# Mutating a minibinder against molybdenum cofactor biosynthesis protein B

The target was molybdenum cofactor biosynthesis protein B from *Caldiarchaeum subterraneum*.

Target sequence: MKPHEQHRAESPHNLRIAVLTASSSRYYKKIRNEAYVDESGENAVQKLRDLGHNVEYLGVVNDDILMIRSTVLTALEKGFDVVVITGGTGLSPRDVTIEALRPLFDKEVEGWGELFRVESYREIGSAAALSRTTAGIVNGRLIIALPGSPEAVRLALKLLGPEIPHIIHIARKT

Starting binder: MPPVSRLALDRGPSDDDYRRYRLKRDDSTSSPFGFDTSVTYRVYPENANGTFTVVDEASGLNWIRISRDELEAEFRELR

The predicted pose of the binder on its target:
């Protein structure tokens, strides 16, 4: 058995996952007790559950560095293995999800962004060059930041979702 | 009130089968995940894995599953 195949066979299953949506409009609707829709967040919950994981949190955060960072760190303290954040990864000044999270990483999964943009190119052409995403390890846990569109979430979780247990196994191997 | 997301609940409990809770502490310190001491939460019957789903009553879309110990330590029932 090749080492890569052995790692996948030994990878943890049934991980606890939190899904966060970074969105100013949804956040302000939430605190004003107004209704909103979160197609990307719900799609992420469903896809991760289809992969066999325990998605036990769906929430909304503002496009604010301190709120994103504190909410993610709180999820890790509560024992979540993976935090998936959708939204806030574009190029506008308000897009701060990656900037909030990258400084926390012990190690970045640097090839992820490259893989996502290559596959995104096949669906949307050169617009894929503008797509930002990142994934990184914090104390044996995985943080993933994705674009906010349902199509981007679908593609990202199709590509990275099956690898999540393997990434966690490697990150925790002593 | 918008309906609770079906993804928050296990199959079995209906959207009507809940009790209302509030955070026990009445200080200005917010709970983790942005729970607010002034907000009423819906808490649904125990899930198959022994957790309880806590849902923001206003949206039905913000939810977390917590243990019985966490529920009893941090929340009080309103009736």
């Amino acid at each position: 058995m090749k080492p890569h195949e052995q790692h996948r066979a030994e990878s943890p299953h049934n991980l606890r996952i939190a899904v966060l949506t970074a969105s100013s409009s949804r956040y302000y609707k939430k605190i004003r007790n107004e209704a909103y829709v979160d197609e990307s967040g719900e799609n992420a919950v469903q896809k991760l559950r289809d992969l066999g994981h325990n998605v036990e949190y769906l929430g909304v955060v503002n496009d604010d560095i301190l709120m994103i960072r504190s909410t993610v760190l709180t999820a890790l303290e509560k024992g979540f293995d993976v935090v998936v954040i959708t939204g806030g990864t574009g190029l506008s000044p308000r897009d701060v999800t990656i900037e909030a999270l990258r400084p926390l990483f012990d190690k970045e999964v640097e090839g992820w962004g490259e893989l996502f943009r290559v596959e995104s190119y096949r669906e949307i052409g050169s617009a894929a060059a503008l797509s930002r995403t990142t994934a990184g390890i914090v104390n044996g846990r995985l943080i993933i930041a994705l674009p906010g569109s349902p199509e981007a979430v679908r593609l990202a979780l199709k590509l990275l979702g099956p690898e999540i247990p393997h990434i966690i196994h490697i990150a925790r191997k002593t | 009130m918008p309906p609770v997301s079906r993804l928050a609940l296990d199959r079995g409990p209906s959207d009507d089968d809940y009790r209302r809770y509030r955070l026990k502490r009445d200080d200005s310190t917010s709970s983790p995940f942005g729970f607010d001491t002034s907000v009423t939460y819906r808490v649904y019957p125990e899930n198959a894995n022994g957790t309880f789903t806590v849902v923001d009553e206003a949206s039905g879309l913000n939810w977390i599953r917590i243990s019985r110990d966490e529920l009893e330590a941090e929340f009080r029932e309103l009736r």

All structures, and the effect of every sequence change, came from computational prediction rather than measurement.

## Ser59→Gly/Leu61→Thr/Arg65→Glu/Glu74→Gly

This variant was predicted to perform far worse than the starting design, which remained the incumbent. Binder Ser59 and Leu61 had rested against target Tyr36, Arg65 had paired backbones with target Glu56, and Glu74 had been peripheral. The variant could not be placed reliably. Lost hydrophobic contact and a destabilizing glycine in the binder's helix were both plausible causes.

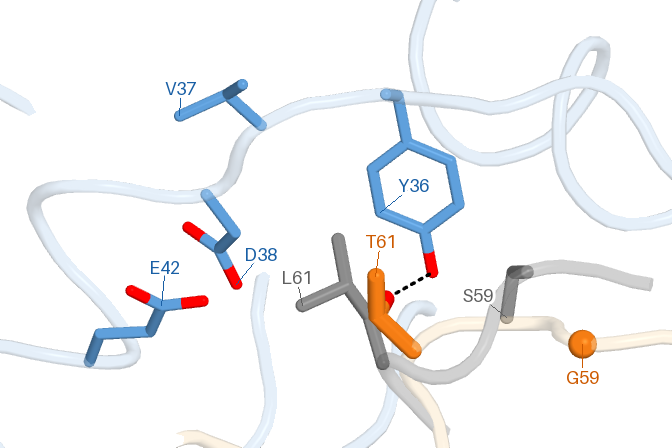
Leu61→Thr and Ser59→Gly, with old side chains gray, new ones orange, and target Tyr36, Val37, Asp38 and Glu42 blue. These views use one predicted model apiece and draw its polar contacts as dashes; the discussion ignores those that don't recur across predictions.

## Pro32→Glu/Ala58→His/Ile64→Trp/Glu70→Gln

Predicted affinity decreased relative to the incumbent, and no dependable complex emerged. Binder Pro32 had touched target Thr74 and Lys78, while Ala58 and Ile64 had met target Asn33 and Tyr57, respectively. The mutations removed a rigid proline, enlarged two contact residues and neutralized Glu70, the salt-bridge partner of target Lys78. Their effects could not be separated.

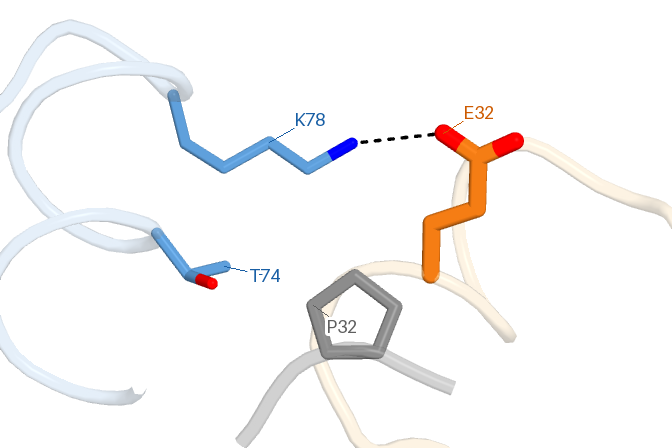
Pro32→Glu beside target Thr74 and Lys78.

## Gly34→Gln

With Gly34→Gln installed, the design was predicted to be a far superior binder, and it became the incumbent. Glycine had made no consistent contact, whereas the glutamine's backbone hydrogen-bonded to target Lys30. Binder Leu7 also reached target Gln46. Since the new bond used the main chain, glutamine may have helped partly by settling a flexible loop.

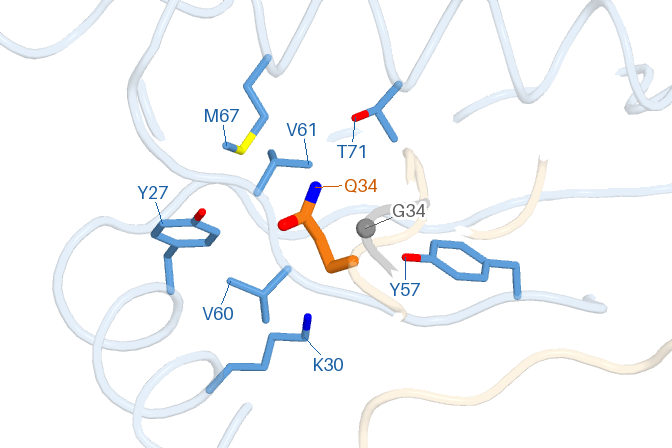
Gly34→Gln among target residues including Lys30, Val61, Met67 and Thr71.

## Arg65→Lys

Introducing Arg65→Lys made a looser predicted partner than the incumbent. Both residues lay against target Glu56, bonded to its backbone and held a positive charge near target Arg49. The contacts did not explain the loss.

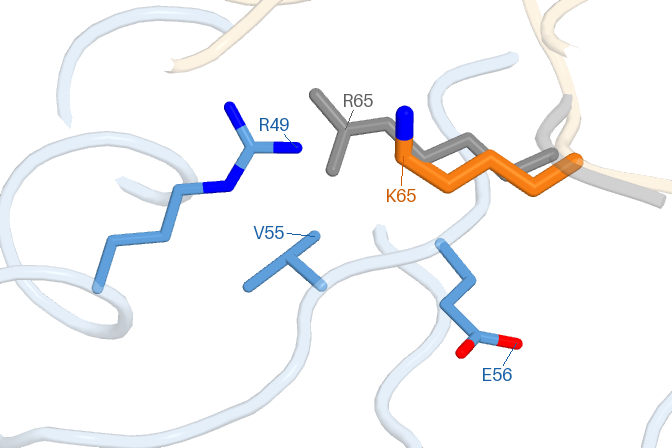
Arg65→Lys near target Arg49, Val55 and Glu56.

## Gln34→Ile/Glu70→Asp

This variant was expected to bind far less tightly than the incumbent. Binder Ile34 lost the backbone hydrogen bond to target Lys30, and Asp70 lost the salt bridge to target Lys78. A β-branched residue may have distorted the loop, and aspartate may have been too short to reach.

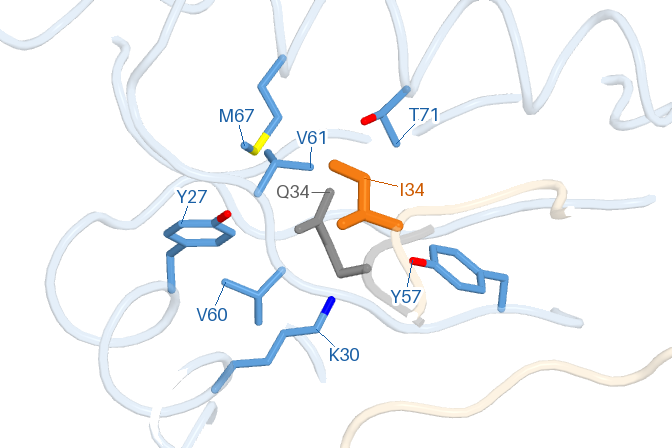
Gln34→Ile with target neighbours including Lys30, Val61, Met67 and Thr71.

## Pro32→Glu/Asp56→Glu/Ala58→Glu/Asn62→Trp

The prediction marked this as a much worse binder than the incumbent, with no reliable placement. Binder Pro32 had touched target Thr74 and bonded through its backbone to target Thr71. Asp56 and Asn62 had sat by target Lys30, and Ala58 by target Asn33. A loosened loop, added negative charge or crowding by tryptophan could each have contributed.

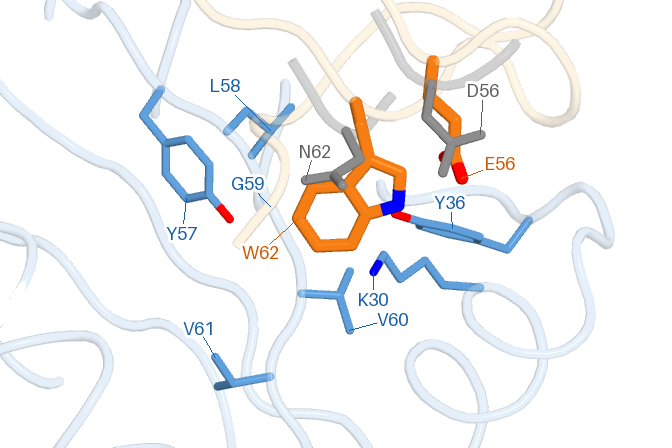
Asn62→Trp and Asp56→Glu, overlaid on the earlier pose, near target Lys30, Tyr36 and Tyr57 through Val61.

## Pro32→Thr/Trp63→Ile

This form was computed to perform far worse than the incumbent, and its binding mode was uncertain. Binder Trp63 had covered target Val45 and Val55 through Leu58, pairing backbones with the last of these. Isoleucine is hydrophobic too, but probably could not replace the broad indole ring. Losing Pro32 beside target Thr71 and Thr74 may also have mattered.

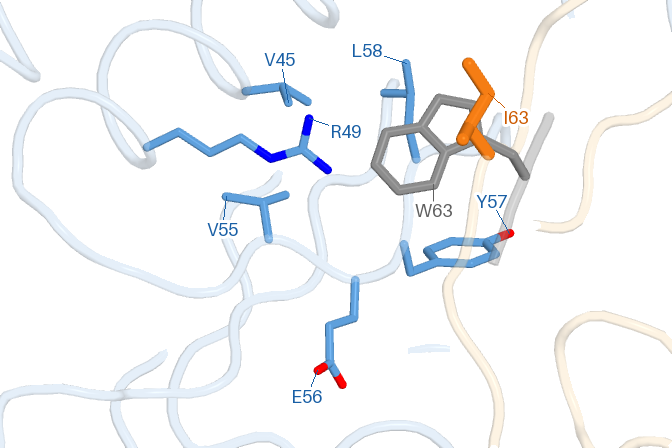
Trp63→Ile, overlaid on the earlier pose, against target Val45, Arg49 and Val55 through Leu58.

## Leu7→Gln/Trp63→Ser

Modelled affinity fell far below the incumbent's, again without a credible complex. Binder Leu7 had lain along target Glu42, Val45 and Gln46, sharing the valine with binder Trp63. Making both polar presumably stripped the hydrophobic cover from this patch of helix and adjoining strand.

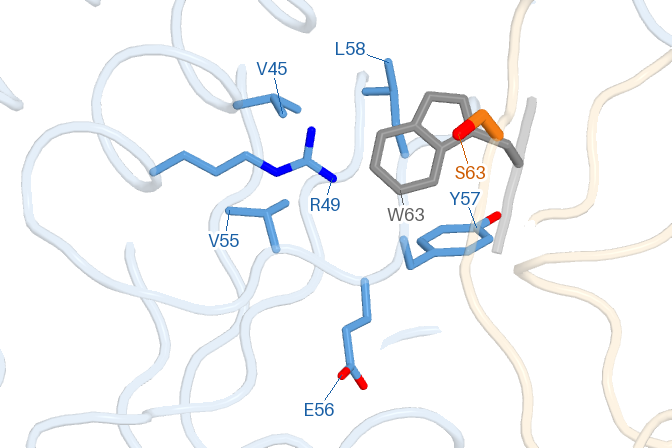
Trp63→Ser, overlaid on the earlier pose, facing target Val45, Arg49 and Val55 through Leu58.

## Phe33→Ala/Val39→Leu/Leu61→Ile/Glu70→Arg

With these mutations, the binder was predicted to be far inferior to the incumbent and could not be positioned with confidence. Binder Phe33 had filled the space between target Tyr57 and the helix bearing Thr71, Thr74, Ala75 and Lys78, which alanine would likely leave empty. Arg70 reversed the charge facing target Lys78. The milder changes at Val39 and Leu61 lay by target Asn33 and Tyr36, respectively.

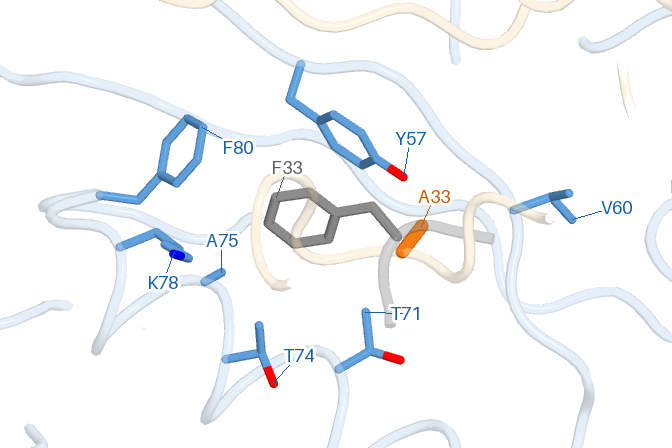
Phe33→Ala amid target residues including Tyr57, Thr74, Ala75 and Lys78.

## Leu7→Tyr/Ser30→Phe

Introducing this pair gave a much tighter predicted partner, which became the incumbent. Binder Tyr7 kept leucine's packing and its backbone bond to target Arg49, and added a hydrogen bond to target Gln46. Where Ser30 had made no lasting contact, Phe30 leaned on target Lys78, whose long aliphatic stem suits an aromatic ring. Binder Thr29 gained a hydrogen bond to the same lysine, while Phe33 lost touch with target Phe80. Either mutation, or both, could have driven the gain.

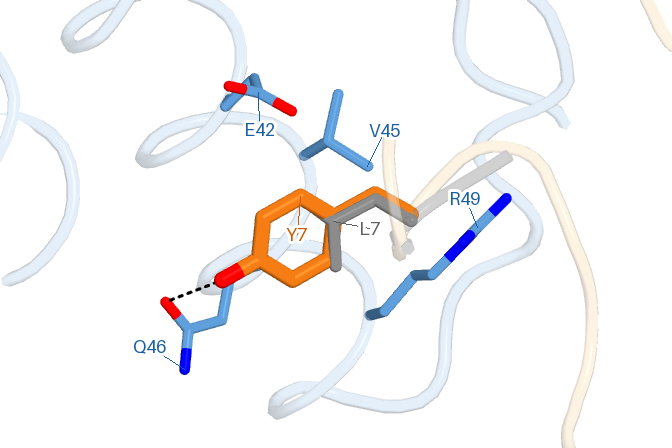
Leu7→Tyr along target Glu42, Val45, Gln46 and Arg49.

## Pro13→Ile/Phe33→Leu/Leu61→Val/Asn62→His

This variant was expected to bind more tightly than the incumbent, and all four mutations were carried forward. Binder His62 settled against target Lys30, Tyr57 and Gly59, which asparagine had only grazed. Leu33 kept phenylalanine's contacts except target Thr71, Val61 retained only target Tyr36, and position 13 stayed off the interface.

Binder Gln34 now hydrogen-bonded to target Thr71, and binder Phe35 reached target Tyr57. The smaller leucine may have let its neighbours seat better, although no mutation was tested alone.

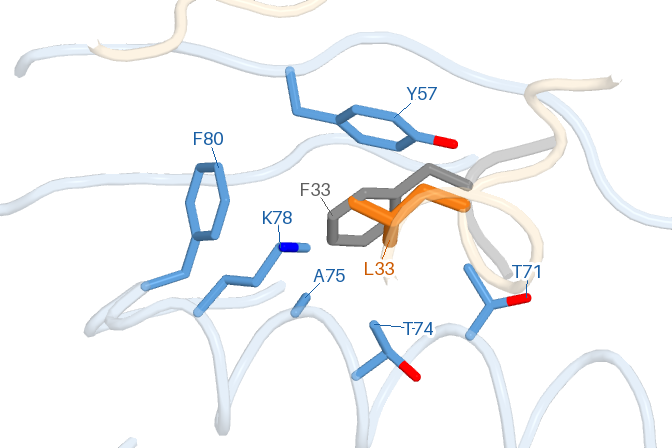
Phe33→Leu among target Tyr57, Thr71, Thr74, Ala75, Lys78 and Phe80.

## Phe30→Gly/Arg65→Asp

The prediction pointed to a far worse binder than the incumbent. Target Lys78 lost both the Phe30 ring and its hydrogen bond with binder Thr29, and binder Pro32 lost its bond to target Thr71. Asp65 removed the like-charge pairing with target Arg49, and binder Glu70 regained its salt bridge, but these apparent gains did not rescue the variant.

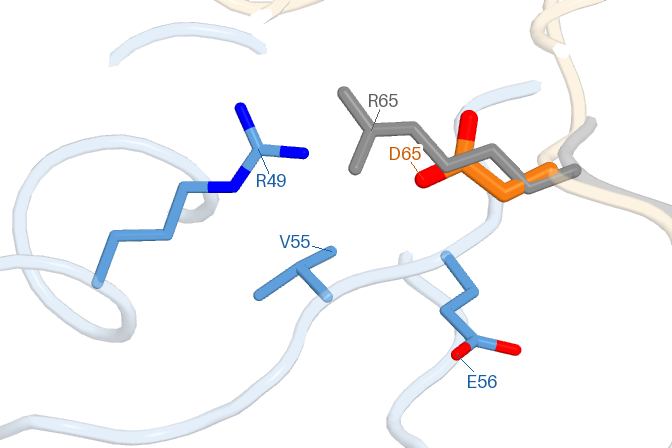
Arg65→Asp near target Arg49, Val55 and Glu56.

## Tyr7→Trp/Phe30→Gln

This form was modelled as performing far worse than the incumbent. Binder Trp7 kept the helix packing but not the hydrogen bond to target Gln46. Gln30 left target Lys78 and only brushed target Tyr27, and binder Thr29 again lost its bond. This suggested that Phe30 helped hold its neighbour in place.

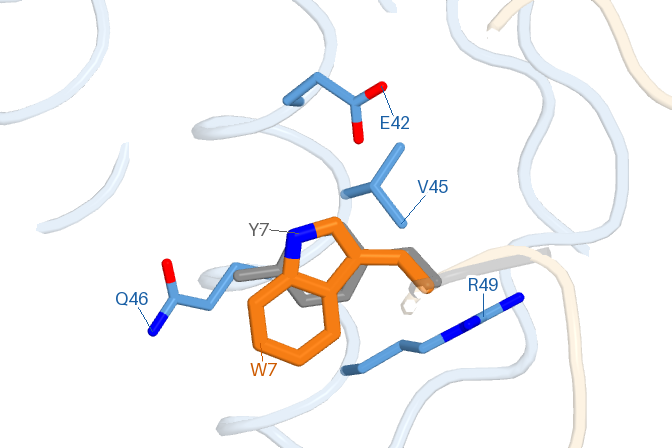
Tyr7→Trp along target Glu42, Val45, Gln46 and Arg49.

## Thr29→Pro

Predicted affinity roughly matched that of the incumbent, which was retained. Proline gave up the hydrogen bond to target Lys78 and only skimmed target Thr74. Binder Glu70 recovered its salt bridge, and His62 traded contact with target Tyr57 for a bond to the backbone of target Val60. The Thr29 bond thus seemed dispensable, or at least replaceable.

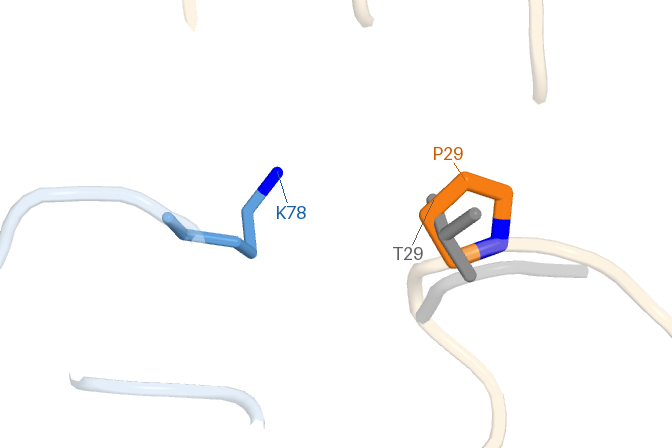
Thr29→Pro beside target Lys78.

## Phe30→Val/Gln34→Gly

With this pair installed, the binder was predicted to be far inferior to the incumbent. Binder Val30 did not engage target Lys78, hinting that hydrophobicity without reach was insufficient. Gly34 kept the backbone bond to target Lys30, but lost glutamine's packing against target Lys30, Val61 and Met67 and its bond to target Thr71. By this stage, glutamine apparently offered more than a backbone contact.

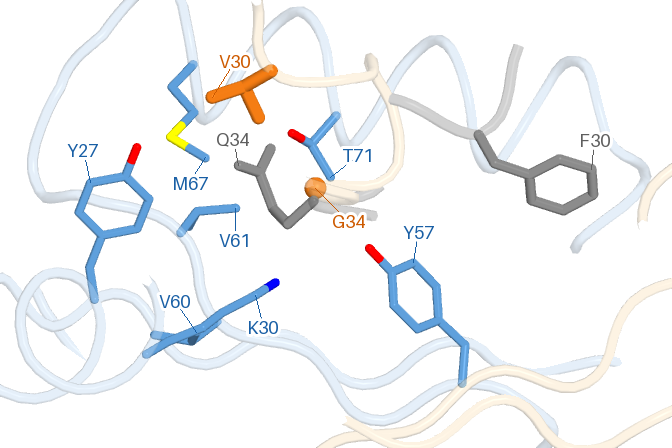
Gln34→Gly and Phe30→Val near target residues including Tyr27, Lys30, Met67 and Thr71.

## Phe30→Gly/Asp56→Glu

These mutations made a far looser predicted partner than the incumbent. Binder position 56 only grazed target Lys30 with either acid, whereas Gly30 abandoned target Lys78. Binder Thr29, Phe35 and Asn49 also lost contacts with target Lys78, Tyr57 and Glu56, respectively. Removing the ring was the likelier cause, though it was not isolated.

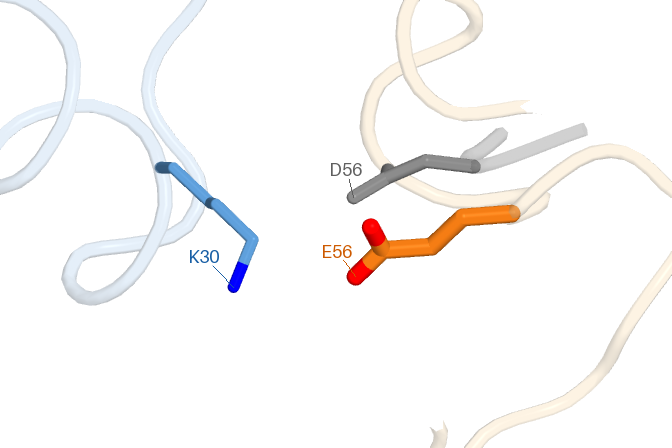
Asp56→Glu beside target Lys30.

## Tyr7→Thr/Leu33→Phe/Val39→Ile/Arg65→Glu

This variant was expected to bind less tightly than the incumbent. Binder Thr7 hydrogen-bonded to target Glu42 but lost target Gln46, Phe33 regained target Thr71, and Ile39 remained marginal. Glu65 formed a salt bridge with target Arg49, yet also brought negative charge beside target Glu56, which lost its bond to binder Asn49. With opposite target charges flanking position 65, reversal may simply have exchanged one repulsion for another.

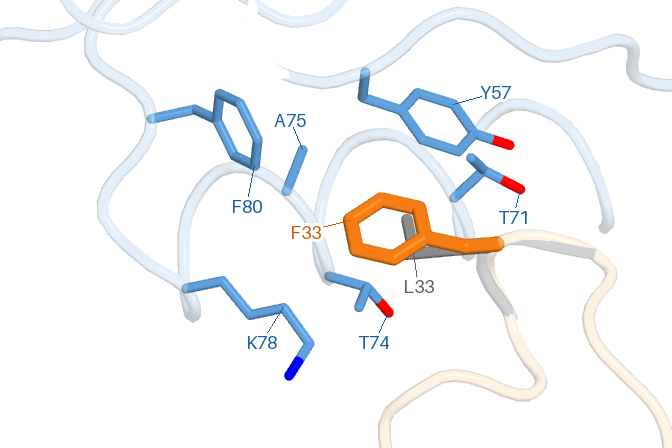
Leu33→Phe among target Tyr57, Thr71, Thr74, Ala75, Lys78 and Phe80.

## Arg6→Lys

Arg6→Lys was predicted to be roughly neutral, and the incumbent stayed. Neither side chain consistently touched the target, so little effect from this charge-preserving loop mutation was unsurprising.

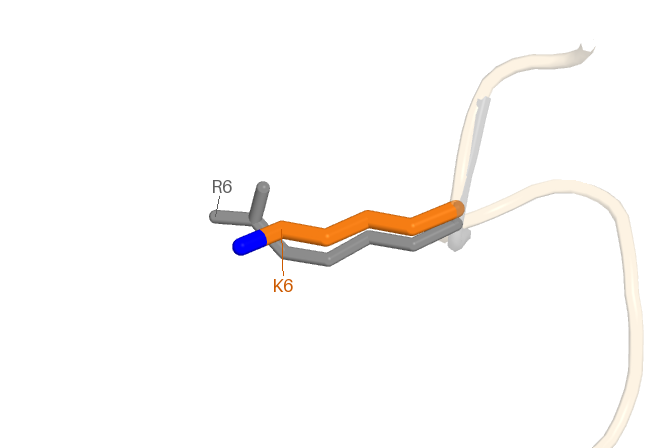
Arg6→Lys, with no target residue close enough to draw.

## The final design and what the target favors

The best design carried Leu7→Tyr/Pro13→Ile/Ser30→Phe/Phe33→Leu/Gly34→Gln/Leu61→Val/Asn62→His. Its interface was confidently modelled, and it was predicted to bind far better than the starting design.

Final sequence: MPPVSRYALDRGISDDDYRRYRLKRDDSTFSPLQFDTSVTYRVYPENANGTFTVVDEASGVHWIRISRDELEAEFRELR

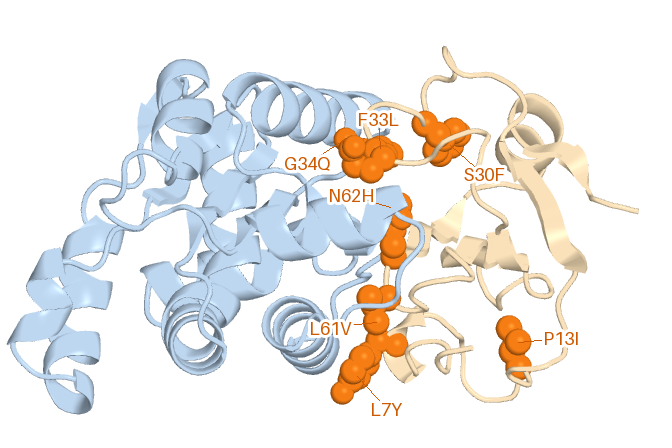
The final complex, with the target pale blue, the binder pale orange and side chains that differ from the start as orange spheres.

The predictions favored a binder that gripped three adjoining regions. Against the target helix carrying Thr71 and Lys78, they favored a loop with an aromatic ring at binder position 30, proline at 32, a substantial hydrophobic residue at 33 and glutamine at 34. Gln34 had the cleanest evidence, having helped on its own. Phe30 was never changed alone, but every variant that replaced it fared far worse.

Along the target's Glu56 to Gly59 segment, they favored a binder strand paired backbone to backbone, with histidine at 62, a broad tryptophan at 63 and arginine rather than lysine at 65. Just before that strand, valine at binder position 61 sufficed to meet target Tyr36. On the target helix spanning Glu42 to Arg49, they favored binder Tyr7, which could both pack and hydrogen-bond.

The predictions disfavored small or polar replacements for binder Phe30 and Trp63, alanine at 33, glycine or isoleucine at 34, and acids at 65, although most of these were tried alongside other mutations. Well-fitted packing and backbone hydrogen bonds appeared to count for more than added salt bridges.